The binder covers a broad face of a plant homolog of NIP7, a 60S ribosome subunit biogenesis protein. This surface combines helices rich in nonpolar side chains with loops, short stretches of strand and scattered charges. The binder is a 66-residue miniprotein made of two helices joined by a loop.

Target sequence: MRTLDEQETTIVFEKLFKFVGNNLKNIVDNPSYEGPAQDPLPGRYCFRLQKNRVYYASESLVKRATNVSKELLVSLGVQVGKFTHSGNFHLTIHALSLLAPNAKHKVWLKPTSEMSFLYGNAVLKAHLGRITEDINGGDGIVVYSMSDVPLGFGIATKSTKDVRKSDPQTMVVIHQGDIGEYLRLEDEL

Starting binder: QSERIREEMRAILRQIRRSKRNFRRFMAALRASGNADSDEFALAYDAFQREHRSLLRRFDAVASRQ

A model of the two together, with the target as the first chain:
Amino acid sequence: MRTLDEQETTIVFEKLFKFVGNNLKNIVDNPSYEGPAQDPLPGRYCFRLQKNRVYYASESLVKRATNVSKELLVSLGVQVGKFTHSGNFHLTIHALSLLAPNAKHKVWLKPTSEMSFLYGNAVLKAHLGRITEDINGGDGIVVYSMSDVPLGFGIATKSTKDVRKSDPQTMVVIHQGDIGEYLRLEDEL
Amino acid sequence: QSERIREEMRAILRQIRRSKRNFRRFMAALRASGNADSDEFALAYDAFQREHRSLLRRFDAVASRQ
């Protein structure tokens, strides 16, 4: 695992900023950060790259894990996403544990509409139970059940105001990932 | 001996990798069953999170002895 270069860091941080806004500081620059929900160790966290995949891990653990193969070392991290050959960066569903605690913009789905999203479909206006104020088109959205279970994430097509004016079949969130997508891991992580 | 500590660290990392693999397989089976109740996904995720946290704490303890 290696550190990100400046260009890689910019691309990753811009993607994360869409979802977490100013909460990005807690992720990238907080020596007392408590980590993602599944990583309970407080302290400084870091981004590392392995085989085009970006991981977020405790800096202390990574530095202390000596004489460990790169394939095992990634076990310490939460995958954030992966770079494509074209140089684009895509968040993967593993990032939900990082995004959800820091989410700036949220939607909640009616119970009858959760299945549609969990099978990879976009969120329609008619699917919404709740929506946060002050969303703009292009913002990163974390998608929840009405029981406050984080289900996945996507991209807003419209502002909150425009969503309220839309007809029921209007797409309001473009699907990017859902908790049923853990099948799409192509390596042994 | 430091080699024994390193072997123990590698063993825990293999357990973490296996835990992640088992969680992925369980989520896949749950989705494939056509049973996409968000509560069932949440229970599986919570169980994984608890196991993962336990394994990371064990790793931290072992790594602190080198």

All structures and outcomes here come from a prediction model, and real binding may differ. Each mutant is made from the baseline, the best design so far, and compared with it. Replacements are always in the binder, and the residues they touch belong to the target.

## Mutant 1: L13M+F23R+S64R

In the first helix, L13 rests on the target's V68, L72, S75 and L76, and F23 on Y182. In the second, S64 hydrogen-bonds to the target's R64. Predicted binding is much stronger, and this mutant becomes the baseline.

M13 reaches further across the nonpolar patch, to A65 and L73, while R23 keeps Y182 and adds a hydrogen bond to H94. Either could help, though neither is tested alone. The binder's R64 now faces the target's R64, an unpromising pairing of like charges.

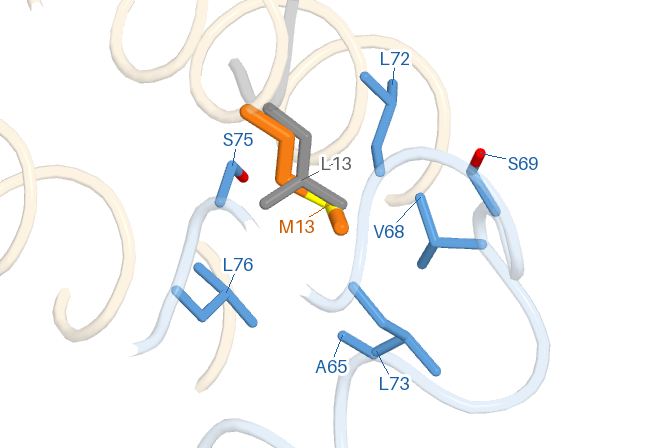
L13M with target A65, V68, L72, L73, S75 and L76, showing the old side chain in gray, the new in orange and the target's residues in blue. The close-ups each come from a single predicted structure, whose polar contacts are dashed; the discussion ignores those that don't recur across predictions.

## Mutant 2: K20R+R24K+D60V

K20 hydrogen-bonds to the target backbone at S75 and G77, R24 forms a salt bridge with E186, and D60 lies against L41 and L61. By the model, this mutant is far less likely to bind. It cannot be placed reliably, so its contacts are unknown.

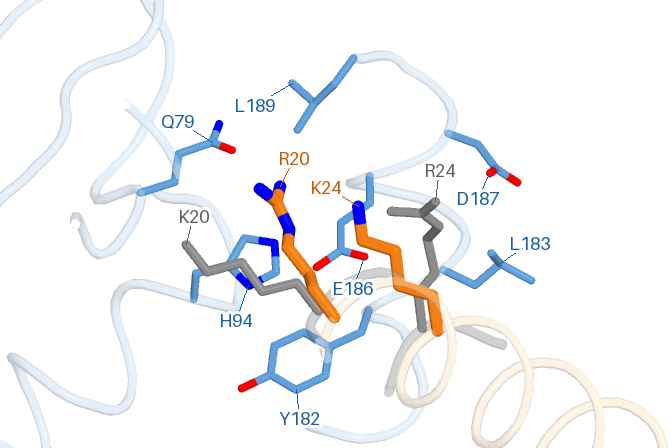
K20R and R24K laid onto the baseline pose, with target H94, Y182, L183 and E186.

## Mutant 3: D37V

D37, in the binder's loop, only grazes the target's M115. The replacement is predicted to stabilize the complex and joins the baseline.

The binder shifts, and V37 settles against E114, S145 and V149, with a backbone hydrogen bond to E114. Valine probably suits this partly nonpolar site, and it also removes a negative charge near the target's glutamate.

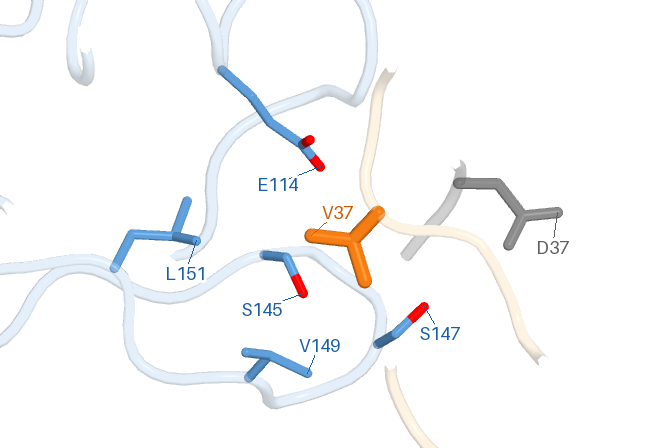
D37V, with the old binder laid onto the new pose, near target E114, S145 and V149.

## Mutant 4: K20E+R25E+D60A

K20 now hydrogen-bonds to the target backbone at V74, S75 and G77. R25 has no lasting partner, and D60 touches L61. The combination is computed to be very unfavorable, with no trustworthy pose. Glutamate cannot donate hydrogen bonds to backbone carbonyls as lysine does, which may be part of the cost.

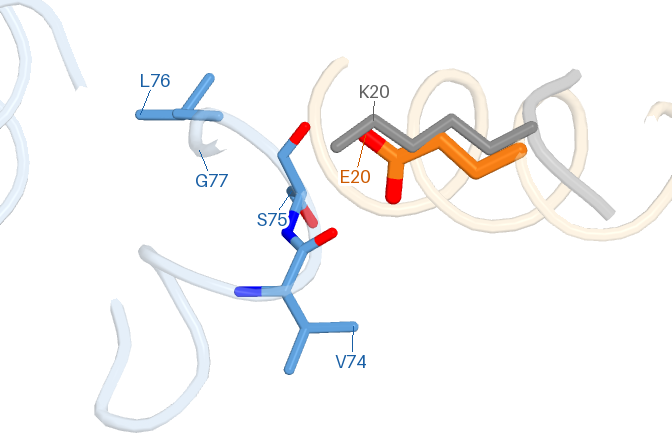
K20E laid onto the baseline pose, with target V74, S75, L76 and G77.

## Mutant 5: M27V

M27, in the first helix, lies against the target's I179 and Y182. Predicted binding is much weaker. The binder moves, leaving V27 against L183 and E186. A short, branched side chain probably cannot fill the space that methionine reaches, and it is also less suited to a helix.

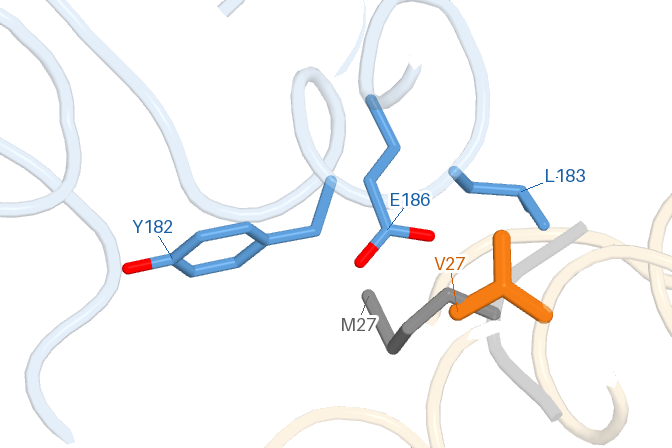
M27V, with the old binder laid onto the new pose, near target Y182, L183 and E186.

## Mutant 6: K20E+R50D+S54A

K20 bonds to the target backbone around S75, while R50 and S54 in the second helix make no consistent contact. The set is predicted to be very harmful. E20 loses those bonds and only brushes H94, and the other two positions stay out of contact. This points to K20E, although the added negative charge at 50 could contribute.

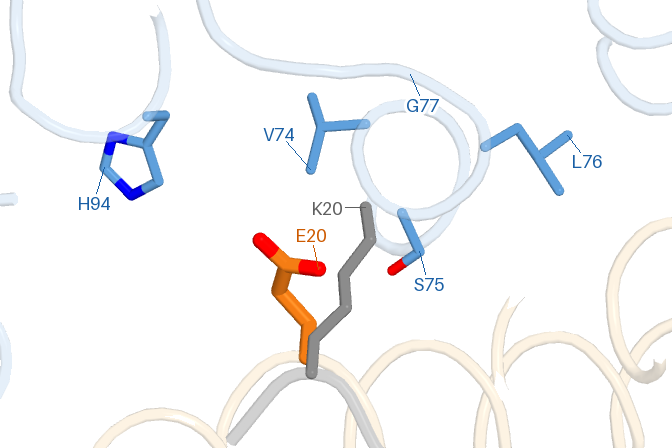
K20E with target V74, S75, G77 and H94.

## Mutant 7: R24H+R31L+A63F

R24 rests on the target's Y182, and A63 on its R64. R31 forms a salt bridge with D178, hydrogen-bonds to the backbone of L118 and G180, and lies along Y119. The model finds binding far less likely and settles on no dependable pose. Leucine cannot make arginine's polar bonds, but the other replacements may matter as much.

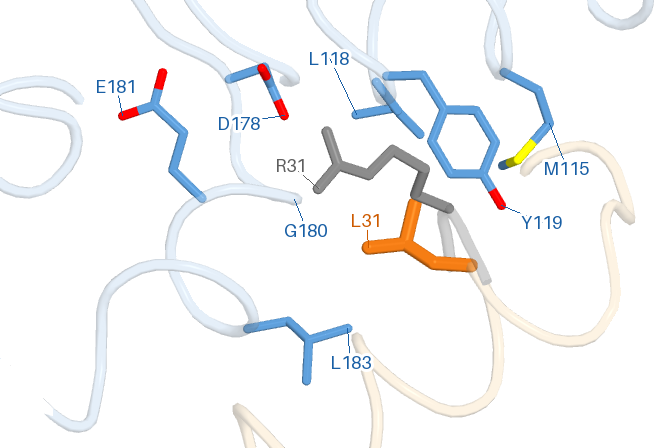
R31L with target L118, Y119, D178 and G180.

## Mutant 8: M9R+L56K+F59I

M9 touches the target's V68, L56 touches L76, and F59 covers L61, A65 and L76. These replacements are predicted to destabilize the complex greatly, and the binder's position becomes uncertain. Putting two charges and a smaller side chain against a nonpolar patch is a plausible cause.

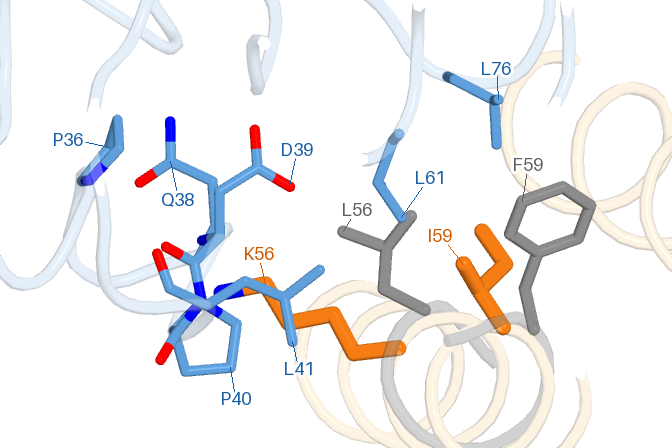
L56K and F59I laid onto the baseline pose, with target P40, L41, L61 and L76.

## Mutant 9: R31K+V37M+A63V

R31 holds the target's D178 and nearby backbone, V37 sits against E114, S145 and V149, and A63 touches the target's R64. Predicted binding is about the same, and the baseline stays.

In a shifted pose, K31 has no regular partner and M37 only skims M115, but V63 meets L61, R64 and A65. The binder's M9 and I12 also gain contact with L72. These gains may offset the losses, so R31's bonds are not essential in every pose.

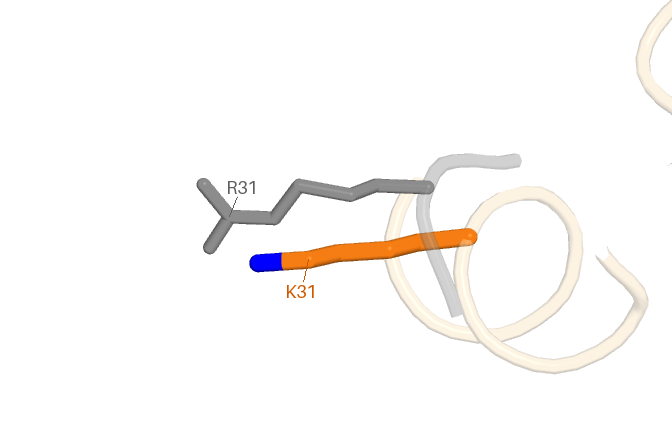
R31K, with the old binder laid onto the new pose and no target residue near enough to draw.

## Mutant 10: H52F

H52, in the second helix, has no stable contact with the target. The replacement is computed to be strongly unfavorable. F52 makes only glancing contact with Y33 and the S75 to V78 stretch, while the binder's R6, M9 and R10 lose contacts with V68. The larger ring may disturb the fit without finding a pocket.

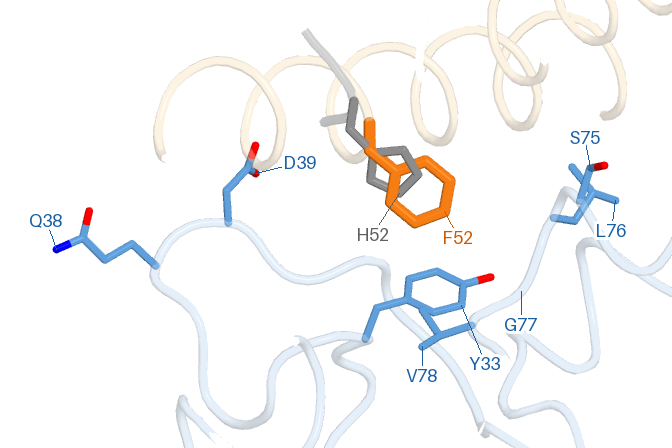
H52F with target Y33, S75, L76, G77 and V78.

## Mutant 11: A28R

A28, in the first helix, touches the target's L183. With arginine here, predicted binding is far weaker. R28 still touches L183, but the neighboring M27 loses Y182. Crowding is possible, though such small contact changes do not explain so large an effect.

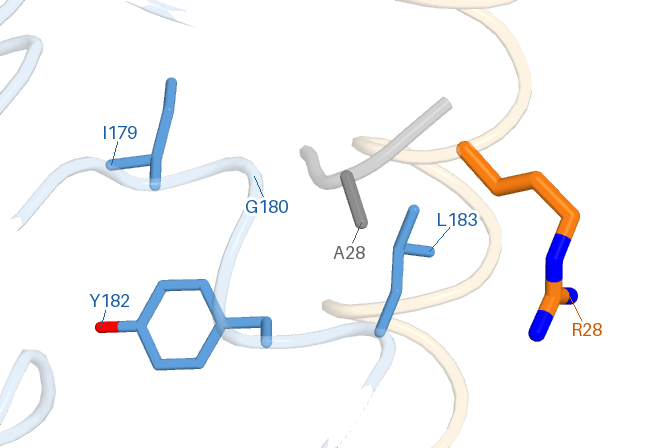
A28R with target I179, G180, Y182 and L183.

## Mutant 12: Y45W

Y45, in the second helix, leans on the target's P150. The change is predicted to be very harmful. W45 makes only faint contact with P150 and Y182, and the binder's M13 and R17 rearrange their contacts. Tryptophan may be too bulky to sit as tyrosine does.

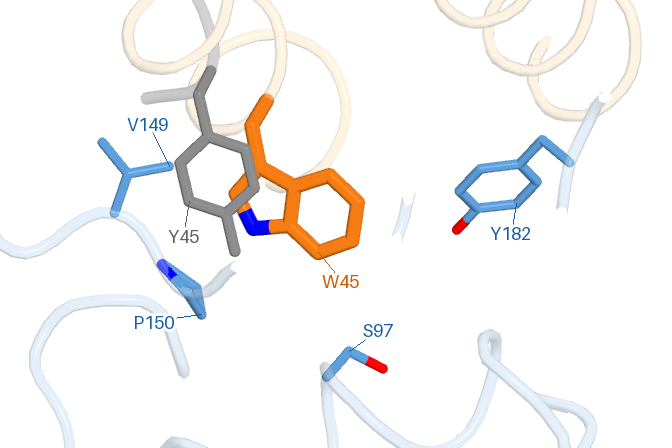
Y45W with target S97, V149, P150 and Y182.

## Mutant 13: R6Y+I16L+M27V

Along the first helix, R6 touches the target's V68, I16 touches S75, and M27 touches I179 and Y182. Binding is much less likely, by the model. The pose changes, Y6 and L16 make little contact, and V27 lies on Y182 and L183 without reaching I179. M27V is costly alone and could account for the result.

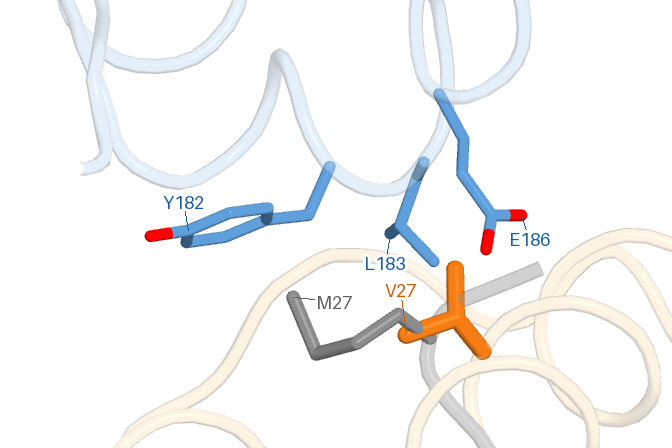
M27V, with the old binder laid onto the new pose, near target Y182, L183 and E186.

## Mutant 14: R10L+K20R+D39E

R10 hydrogen-bonds to the backbone of the target's V68, K20 bonds to the backbone around S75, and D39 grazes S147. Together the replacements are predicted to destabilize the complex sharply.

The binder shifts, yet R20 keeps the backbone bonds. L10 still touches V68 but loses its hydrogen bond, and E39 has no partner. The lost bond is one candidate cause, though no replacement is isolated.

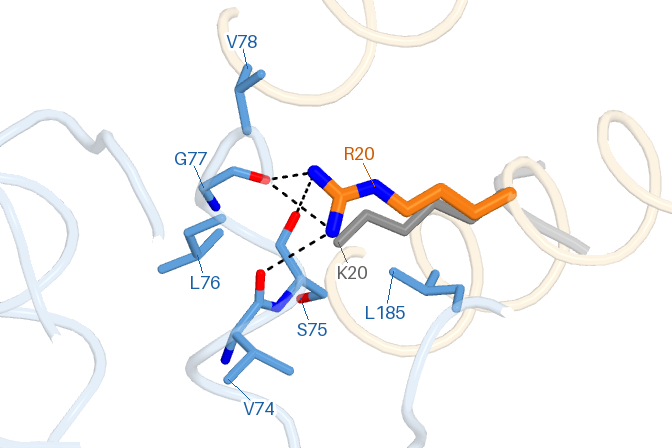
K20R, with the old binder laid onto the new pose, near target V74, S75 and G77.

## Mutant 15: R10K+I16A+M27V

R10 bonds to the target's V68, I16 rests on S75, and M27 on I179 and Y182. Predicted binding is much weaker, and no pose is convincing. All three side chains get shorter, probably thinning the first helix's contact surface.

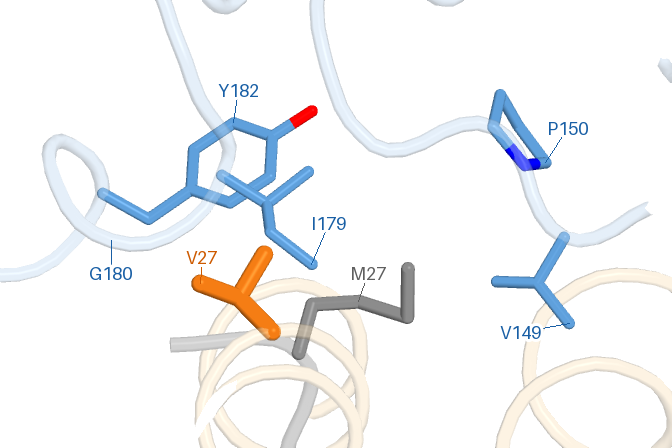
M27V laid onto the baseline pose, with target I179, G180 and Y182.

## Mutant 16: G34I+D39N+A42E

G34, in the loop, lightly touches the target's M115. Just past the loop, D39 and A42 brush S147, and A42 also V149. The mutant is computed to be highly unfavorable, with its placement in doubt. Losing glycine's flexibility or putting a charge near V149 could be responsible.

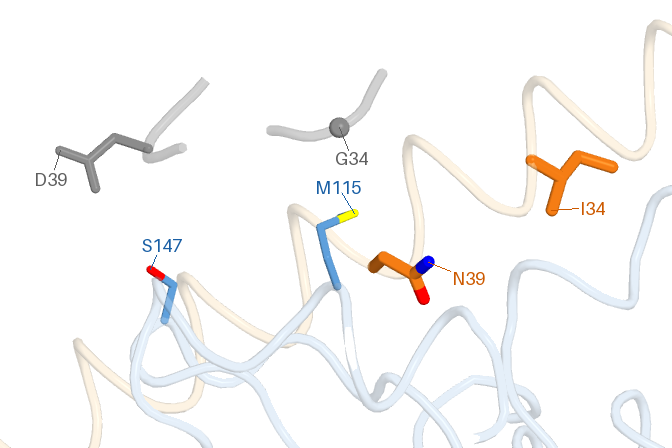
G34I and D39N laid onto the baseline pose, with target M115 and S147.

## Mutant 17: R31A+N35Y+V37I

R31 bonds to the target's D178, L118 and G180, N35 skims E114 and M115, and V37 contacts E114, S145 and V149. The model rates binding as far less likely.

Y35 gains contact with M115 and L118, but A31 loses arginine's bonds and I37 keeps only V149. Mutant 9 tolerates similar losses, perhaps because its shifted pose compensates better.

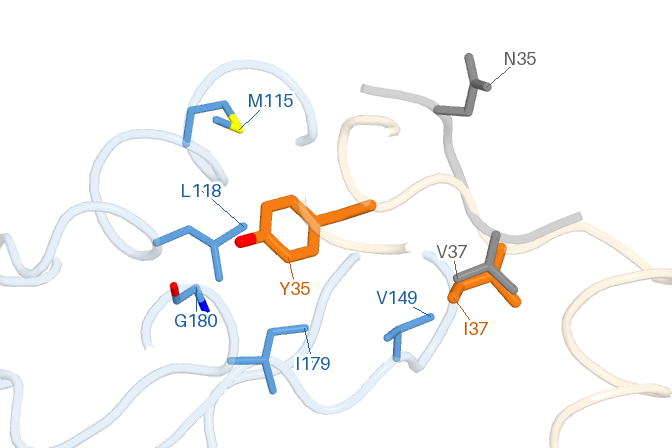
V37I and N35Y, with the old binder laid onto the new pose, near target M115, L118 and V149.

## What the target wants

The best design overall is mutant 3, which carries L13M+F23R+D37V+S64R and has much stronger predicted binding than the start.

Final binder: QSERIREEMRAIMRQIRRSKRNRRRFMAALRASGNAVSDEFALAYDAFQREHRSLLRRFDAVARRQ

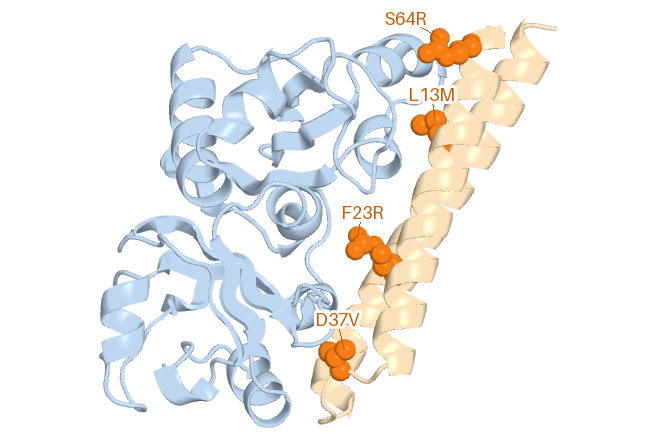
The final complex, with the target in pale blue, the binder in pale orange and the side chains that differ from the start as orange spheres.

The predictions favor nonpolar cover for the target's patch from L61 to L76, supplied by binder M9, M13, L56 and F59. They also favor a long, flexible methionine at binder position 27 against I179 and Y182, and valine over aspartate at 37 beside E114 and V149. Binder A28 and Y45 fare better than the larger residues tried there.

Around these contacts, the modelled interface uses basic side chains as hydrogen-bond donors. Binder R10 and K20 reach the target backbone, R23 reaches S97 in the final pose, and R31 pairs with D178. Their individual importance is less certain, because they change only in combinations.

The clearest things to avoid, by the model, are valine at binder position 27 and extra bulk at 28, 45 or 52. Glutamate at 20 and new charges on the nonpolar face also look unfavorable, though that evidence comes from combined replacements.